# Designing a nanobody against a ketosteroid isomerase-related protein

The target, a ketosteroid isomerase-related protein from Actinomycetes: MSSNVEIVRKMYSDLAEGNFDAIFEALAPDVEWAEPELEYLPYPGLTKGRDNVAAEVFAKIPGVYEKIEFIPEVLIDGGATVTVMGPATTKGPYGAAEHFRFAHVVRVEGGKVVRFDHFVDTHKIARTLSARPDSA

The starting nanobody, numbered sequentially along its chain: EVQLVESGGGLVQAGGSLRLSCAASGFDSSEYNVDWYRQAPGKQRVVVASIFKHGGKIYSNSVKGRFTISRDNAKNTVYLQMNSLKPEDTAVYYCAAYEMKGFVLHYLYWGQGTQVTVSS

Structure prediction before any mutation:
């Protein structure tokens, strides 16, 4: 297994343990982080820079989810690009937990993550977050 | 009993400073991540600063360069130093301590909040 696969694998165990400092240390300073834009999510679609990823994505997780689980079942070694797939469970404060499969496409250069793409079931995420949309 | 108590809010002129305190009792706050949130009237509660148990610090873009989060382990207290205050910073400020195990967030406490009012 390449060192890039092991770098990426470790990010999931760090998430599970809430070791956000270690996740940020794995990101390049100029990382690009892509999230799906959803009405009920406070995340930008594309976030540039490690400090911005910390502030716009990770710092907002406690205010959005009660549970955010991504289990890396399959890691495909594409050299600089690592593709991860597996089961996910997310739970918002109002809805039932939702279960779906995710994919992450992660580009690693110089031992740091330079690009991260997050592919999830946006309908199920909206459903677990939505008790009532804020109308005003 | 586990408690977080915010203090240090008040009325201040624009351009002024305040220091908020989040005092923990019943647990060692240095073993947890601590967030400061704010909620302006009619708006959702949003994170403004975080300090992680291993020392990492995060600031929202609206407060970067003006606010500083810090931790004094001897006093079991997390601080939010707020400088160059603007009327837009007017809100109730809350602290929260949490950890994540097995992908589940466990909140220890949300405080009652402390009001910060910035007049022009």
């Amino acid at each position: 297994m390449s060192s890039n696969v092991e770098i990426v694998r470790k990010m999931y165990s760090d998430l599970a343990e809430g070791n956000f400092d270690a996740i940020f240390e794995a990101l390049a300073p100029d990382v690009e982080w892509a999230e799906p834009e959803l009405e009920y999510l406070p995340y930008p679609g594309l976030t540039k820079g490690r400090d911005n990823v910390a502030a716009e994505v990770f710092a907002k997780i406690p205010g959005v989810y009660e549970k955010i689980e991504f289990i890396p079942e399959v890691l495909i070694d594409g050299g600089a690009t690592v593709t991860v797939m597996g089961p996910a469970t997310t739970k918002g404060p109002y809805g039932a937990a939702e279960h779906f499969r995710f994919a992450h496409v992660v580009r690693v250069e110089g031992g740091k993550v330079v690009r991260f793409d997050h592919f999830v079931d946006t309908h199920k995420i909206a459903r677990t977050l939505s008790a009532r949309p804020d109308s005003a | 009993e586990v408690q977080l108590v915010e203090s240090g809010g008040g009325l201040v002129q624009a351009g002024g400073s305040l220091r908020l305190s989040c005092a923990a009792s019943g647990f060692d706050s240095s073993e947890y991540n601590v967030d400061w949130y704010r909620q302006a009237p009619g708006k959702q509660r949003v994170v403004v600063a975080s300090i992680f148990k291993h020392g990492g610090k995060i600031y929202s873009n609206s407060v970067k360069g003006r606010f500083t989060i810090s931790r004094d382990n001897a006093k079991n207290t997390v601080y939010l130093q707020m400088n160059s205050l603007k009327p837009e910073d007017t809100a109730v400020y809350y602290c929260a301590a949490y950890e994540m195990k097995g992908f589940v967030l466990h909140y220890l406490y949300w405080g009652q909040g402390t009001q910060v009012t910035v007049s022009s």

All structures and binding effects here are computed rather than measured, so they may be mistaken.

## The C-terminal side of CDR3

Problem: With the starting nanobody as the reference, what does the CDR3 mutation H106L do?

Solution: Predicted affinity falls sharply. The binder's His106 has no steady contact with the target, yet the leucine variant cannot be placed reliably on it. Contacts do not explain this, though histidine may help shape the loop. The reference is unchanged.

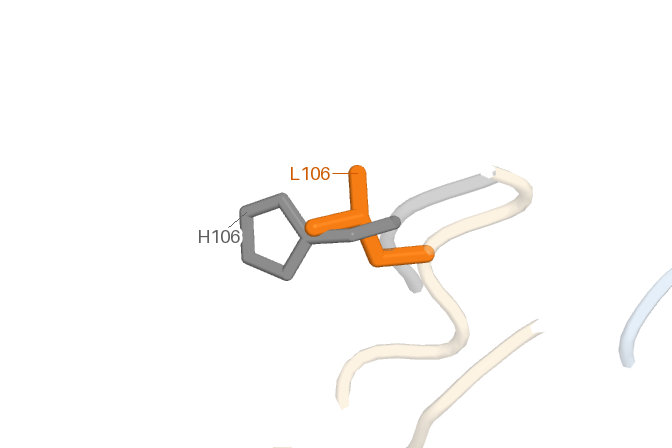
H106L overlaid on the earlier pose, with the old side chain gray and the new one orange; target residues, blue in close-ups, are too distant to appear. Each close-up shows one of several predicted models, with close polar atoms joined by dashes; the text counts only contacts that most of the models share.

Problem: What happens two positions along, with L108T?

Solution: Predicted affinity decreases, so Leu108 stays. This binder residue also makes no lasting contact, and with the smaller, polar threonine the binding pose becomes uncertain. Any effect is probably indirect.

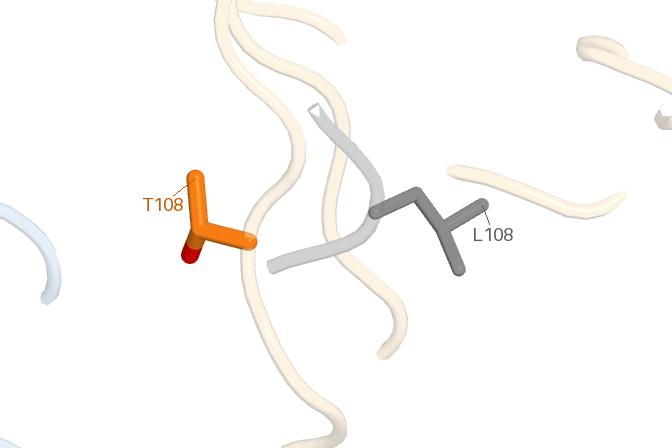
L108T overlaid on the earlier pose, with no target residue near enough to draw.

## CDR2, CDR3 and the surface around target Phe20

Problem: How does the design respond to a larger ring in CDR2, F52W?

Solution: Predicted affinity rises greatly, and this variant becomes the reference. The binder's Phe52 lies against target Phe20, Asp21 and Phe24. Tryptophan keeps these partners and also reaches target Phe58, suggesting that its double ring covers the aromatic patch more fully. Elsewhere, binder Gly102 gains a backbone hydrogen bond to target Glu17, while binder Ile58 loses contact with target Ala59.

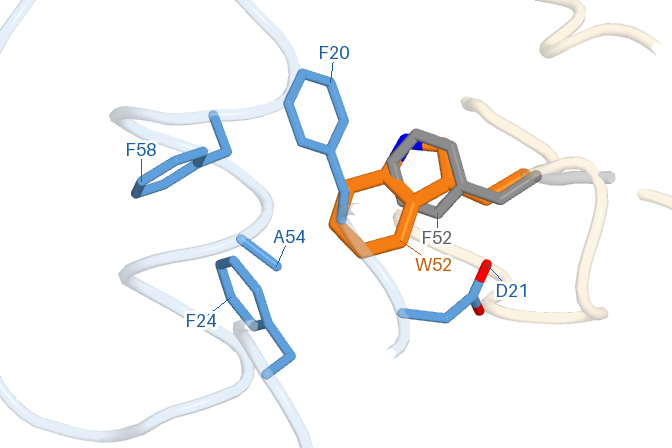
F52W with target Phe20, Asp21, Phe24, Ala54 and Phe58.

Problem: With Trp52 in place, what comes of G102Y in CDR3?

Solution: Predicted affinity is lower, and glycine is kept. The backbone of binder Gly102 hydrogen-bonds to target Ala16 and Glu17, whereas tyrosine retains only the Ala16 bond and adds no packing. Binder Met100 gains a backbone bond with target Gly18, but binder Tyr98, Phe103 and Leu105 each lose a contact. The loop may need glycine's flexibility to seat these neighbours.

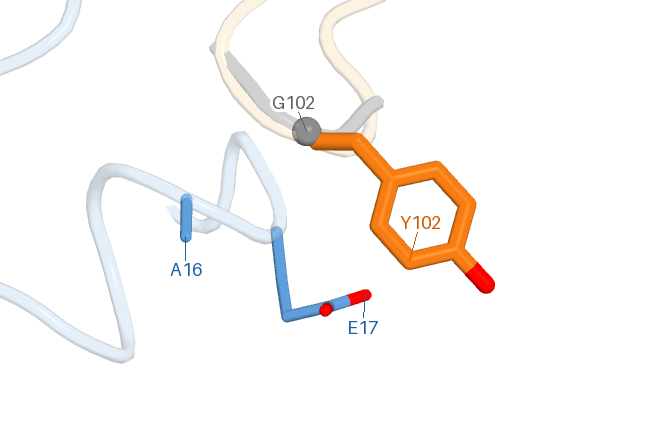
G102Y beside target Ala16 and Glu17.

Problem: How does L108T fare in the Trp52 background?

Solution: The mutation is predicted to be tolerated, with no clear gain, and is not adopted. Neither side chain steadily touches the target. Binder Val47 picks up target Ala59, and binder Gly102 loses its bond to target Glu17. The contrast with the earlier L108T round suggests that a mutation's cost depends on the rest of the interface.

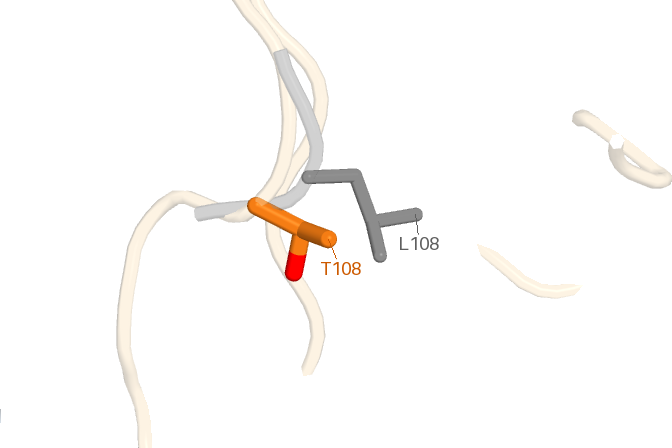
L108T with the old binder overlaid on the new pose and no target residue within drawing range.

Problem: What follows when F103V swaps a CDR3 ring for a short, branched side chain?

Solution: Predicted affinity falls steeply, so the reference stands. Binder Phe103 nestles against target Leu15, Ala16, Ile68, Glu69 and Ile71, and forms backbone hydrogen bonds with Ala16 and Ile68. Valine touches only target Lys67 and Glu69 and makes neither bond. Although hydrophobic, it seems too small to bridge the target's helix and strand.

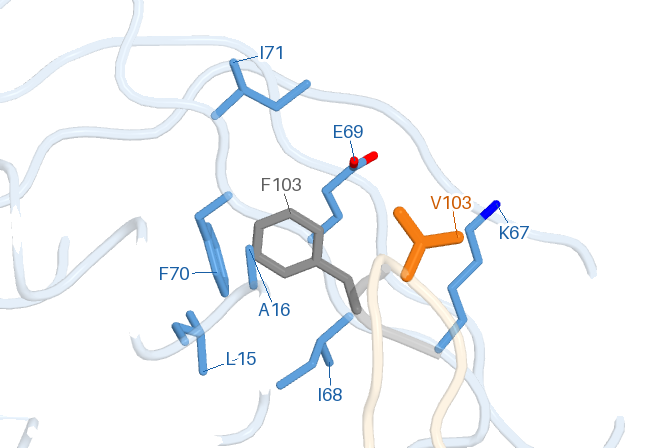
F103V with target Leu15, Ala16 and the stretch from Lys67 to Ile71.

Problem: What is the effect of H54N in CDR2?

Solution: The mutation is predicted to be damaging and is dropped. Binder His54 rests on target Asp21 and bonds to it through the backbone; asparagine keeps the contact without the bond. The binder's framework gains contacts with target Ala59 and Gly63, but binder Trp52 loses target Phe58 and binder Tyr98 loses target Phe20. This hints at a shift away from the aromatic patch.

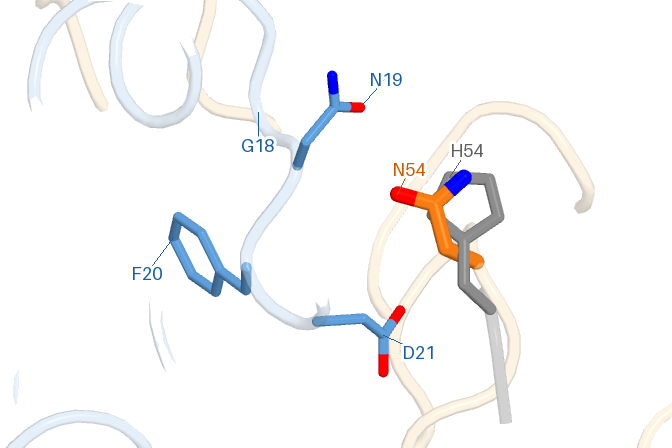
H54N near target Gly18, Asn19, Phe20 and Asp21.

## The middle of CDR3

Problem: What does removing a side chain with V104G do?

Solution: Predicted affinity decreases, and valine remains. Binder Val104 leans on target Lys67, while glycine only grazes target Ile68 and Glu69. Binder Gly102 loses its backbone bond with target Ala16, and the same trade of aromatic contacts for framework contacts appears as in the previous round. Valine favors an extended backbone, which may steady the loop beside the target strand.

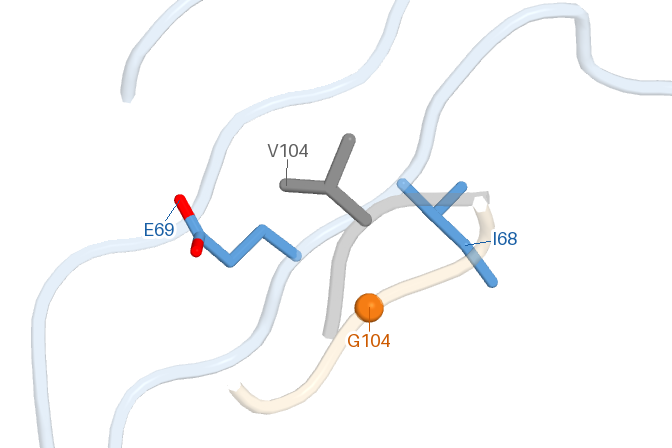
V104G near target Ile68 and Glu69, with the old binder overlaid on the new pose.

Problem: How does H106L behave alongside Trp52?

Solution: Predicted affinity is again much lower, so His106 is retained. Neither residue holds a contact with the target. Binder Trp52 gains target Ala54, but binder Met100 loses target Leu15 and Phe20. Both H106L rounds fit the idea that histidine supports the conformation of CDR3.

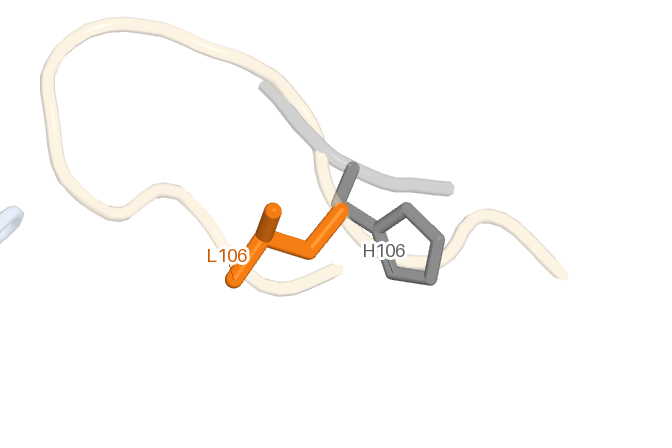
H106L, with no target residue close enough to show.

Problem: What happens when L105W puts a bulkier side chain in CDR3?

Solution: Predicted affinity falls, leaving the reference as it is. Binder Leu105 contacts target Ile61, Pro62 and Glu66 and pairs its backbone with that of Glu66. Tryptophan extends to target Lys67 and Ile68 but gives up the backbone bond, and binder Trp52 loses target Phe58. The added bulk may disturb the fit more than the new contacts repay.

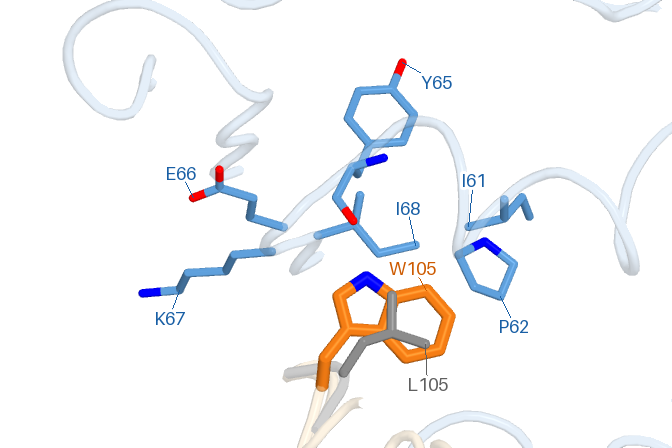
L105W with target Ile61, Pro62 and Tyr65 through Ile68.

Problem: What results from removing a positive charge with K101N?

Solution: Predicted affinity is lower, and lysine stays. Binder Lys101 only brushes target Ala16 and Glu17, and asparagine brushes Ala16 alone. Nearby, binder Phe103 loses its bond with target Ala16 and its contact with Ile71, although binder His54 gains a bond to target Asn19. Lysine may help position the loop through loose attraction to the target's acidic Glu17.

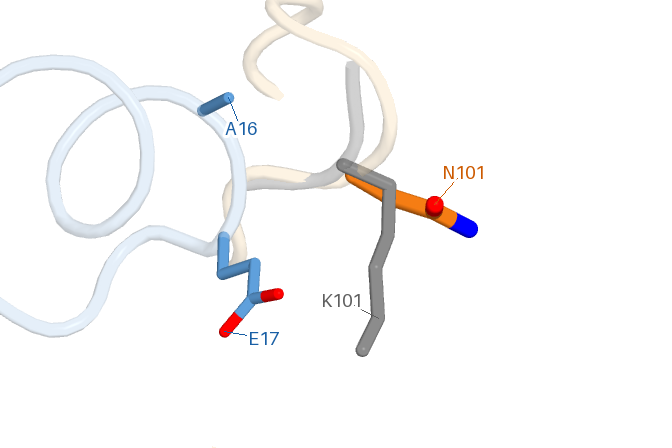
K101N beside target Ala16 and Glu17.

## CDR2 and the base of CDR3

Problem: How does a different aromatic residue, W52Y, compare with the reference?

Solution: Predicted affinity decreases sharply, so tryptophan is kept. Binder Trp52 spans target Phe20, Asp21, Phe24 and Phe58, while tyrosine holds only Phe20. Size is probably not the whole reason, since the similarly sized phenylalanine reaches more of this patch. Tyrosine's hydroxyl may be poorly accommodated among the nonpolar rings.

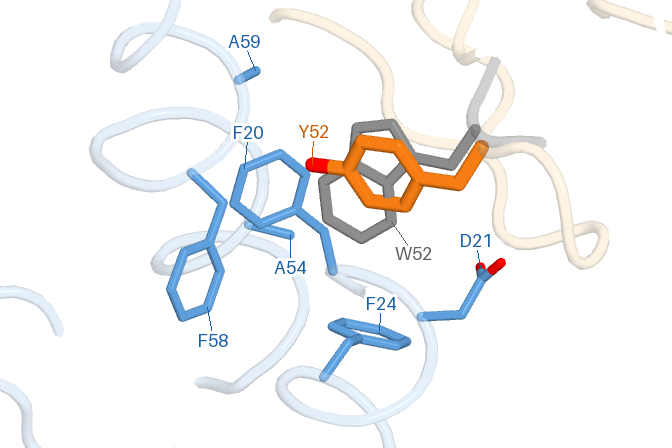
W52Y with target Phe20, Asp21, Phe24, Ala54, Phe58 and Ala59.

Problem: What does G55R do by adding a positive charge to CDR2?

Solution: It is predicted to be highly damaging and is discarded. Like binder Gly55, arginine makes only glancing contact with target Asp21, so no salt bridge appears. Binder Tyr98 loses target Phe20, and CDR3 loses backbone bonds to target Ala16 and Glu17. The CDR2 turn may require a geometry that glycine adopts most easily.

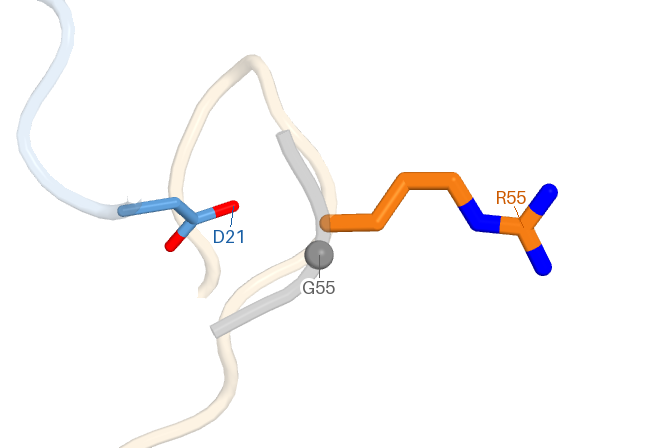
G55R next to target Asp21.

Problem: What about an acidic residue at the base of CDR3, Y98E?

Solution: Predicted affinity falls a long way, and Tyr98 remains. This binder ring sits against target Phe20 and Pro62, whereas the glutamate variant has no dependable pose from which to read contacts. A charged carboxylate is probably a poor partner for those nonpolar rings.

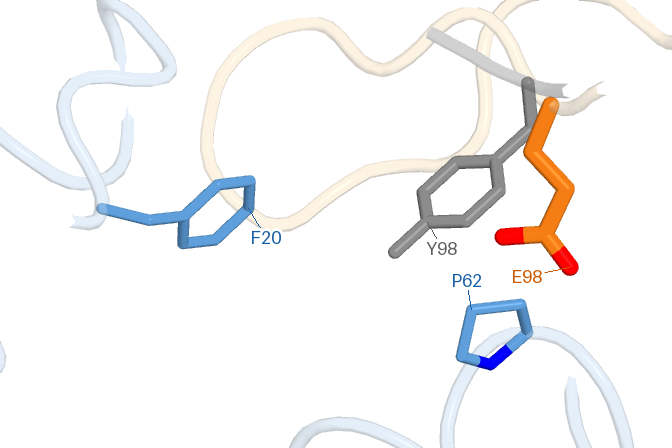
Y98E with target Phe20 and Pro62.

Problem: What comes of trimming one carbon from a CDR2 side chain with I58V?

Solution: Predicted affinity increases, making F52W/I58V the reference. Both isoleucine and valine contact target Ala54 and Ala55, so the gains appear elsewhere. Binder Asn33 in CDR1 bonds to the backbone of target Gly18, binder Trp52 adds target Ala54, and binder Met100 adds target Glu17. The shorter side chain may let the nanobody settle closer to the target.

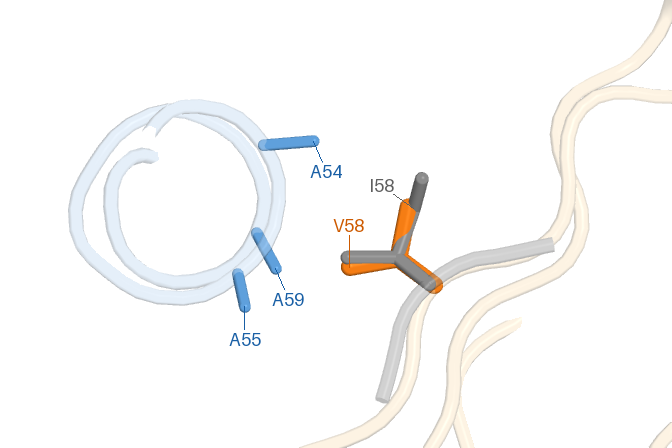
I58V with target Ala54, Ala55 and Ala59.

## The hydrophobic side chains of CDR3

Problem: Starting from F52W/I58V, what does F103D do?

Solution: Predicted affinity is far lower, and the mutation is rejected. Binder Phe103 links target Leu15 and Ala16 to the strand around target Ile68, but with aspartate no convincing pose emerges. Aspartate lacks the ring's reach, as valine does, and would also bring a negative charge to a largely nonpolar site beside target Glu69.

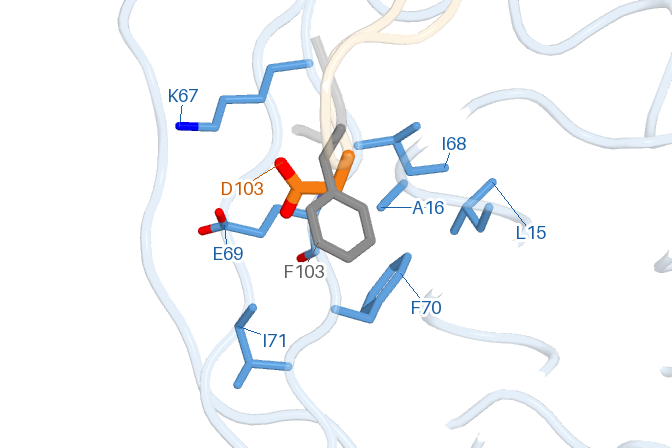
F103D overlaid on the earlier pose, with target Leu15, Ala16 and Lys67 through Ile71.

Problem: How does the design fare with the small, nonpolar replacement Y98V?

Solution: Predicted affinity decreases greatly, so tyrosine stays. Valine keeps the contact with target Pro62 but loses target Phe20. Binder Trp52 also loses target Phe58, and binder Asn33 its bond to target Gly18, while some new contacts form elsewhere. Taken with Y98E, this suggests that the position needs a large ring as well as nonpolar surface.

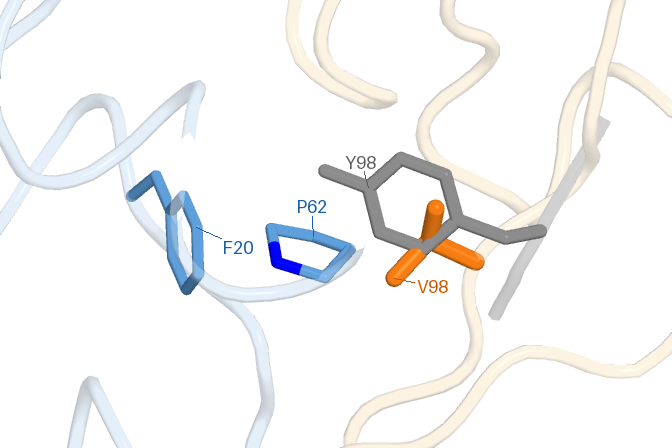
Y98V with target Phe20 and Pro62.

Problem: What happens when M100K exchanges one long, flexible side chain for another?

Solution: The mutation is predicted to be severely damaging, and the reference holds. Binder Met100 lies across target Leu15, Glu17, Gly18 and Phe20; lysine keeps only Leu15 and forms no salt bridge with Glu17. Binder Phe103 also loses its bond with target Ala16 and its contact with Ile71. Lysine's charged tip probably resists the burial that methionine accepts.

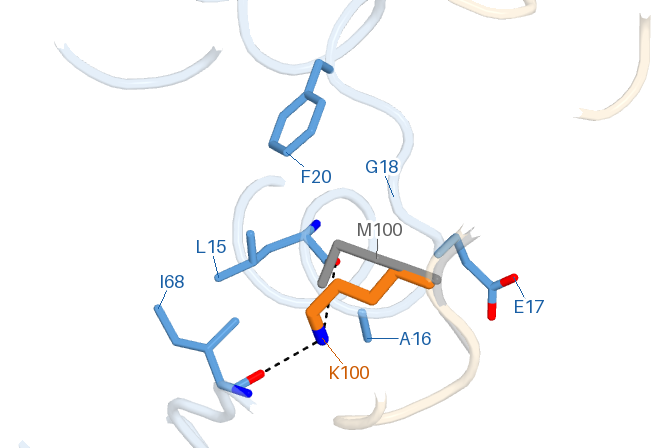
M100K with target Leu15 through Gly18, Phe20 and Ile68.

## The whole interface

The best design overall is F52W/I58V, with a confidently modelled interface and much higher predicted affinity than the starting nanobody.

Its sequence: EVQLVESGGGLVQAGGSLRLSCAASGFDSSEYNVDWYRQAPGKQRVVVASIWKHGGKVYSNSVKGRFTISRDNAKNTVYLQMNSLKPEDTAVYYCAAYEMKGFVLHYLYWGQGTQVTVSS

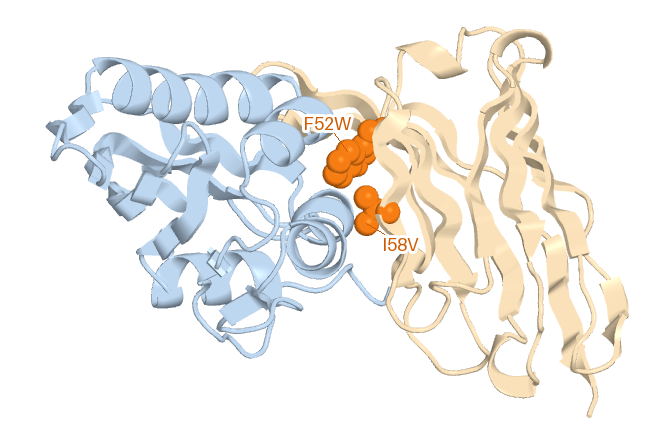
The final complex, with the target pale blue, the binder pale orange and the side chains changed by F52W/I58V as orange spheres.

The predictions favor a binder that covers the target's nonpolar surface with well-fitted side chains. In CDR2, that means tryptophan at position 52 against target Phe20, Phe24 and Phe58, and a compact valine at 58 against target Ala54 and Ala55. In CDR3, they favor the ring of Tyr98 against target Phe20 and Pro62, an uncharged Met100, and Phe103 bridging the target's helix and strand. Medium-sized aliphatic residues suit binder positions 104 and 105.

They also favor keeping binder His54, Gly55 and Gly102, whose backbones bond to target Asp21, Ala16 or Glu17, along with binder Lys101 and His106, which seem to act indirectly. The changes they argue against are charges at binder positions 98, 100 and 103, smaller side chains at 52, 98, 103 and 104, and added bulk at 55, 102 and 105.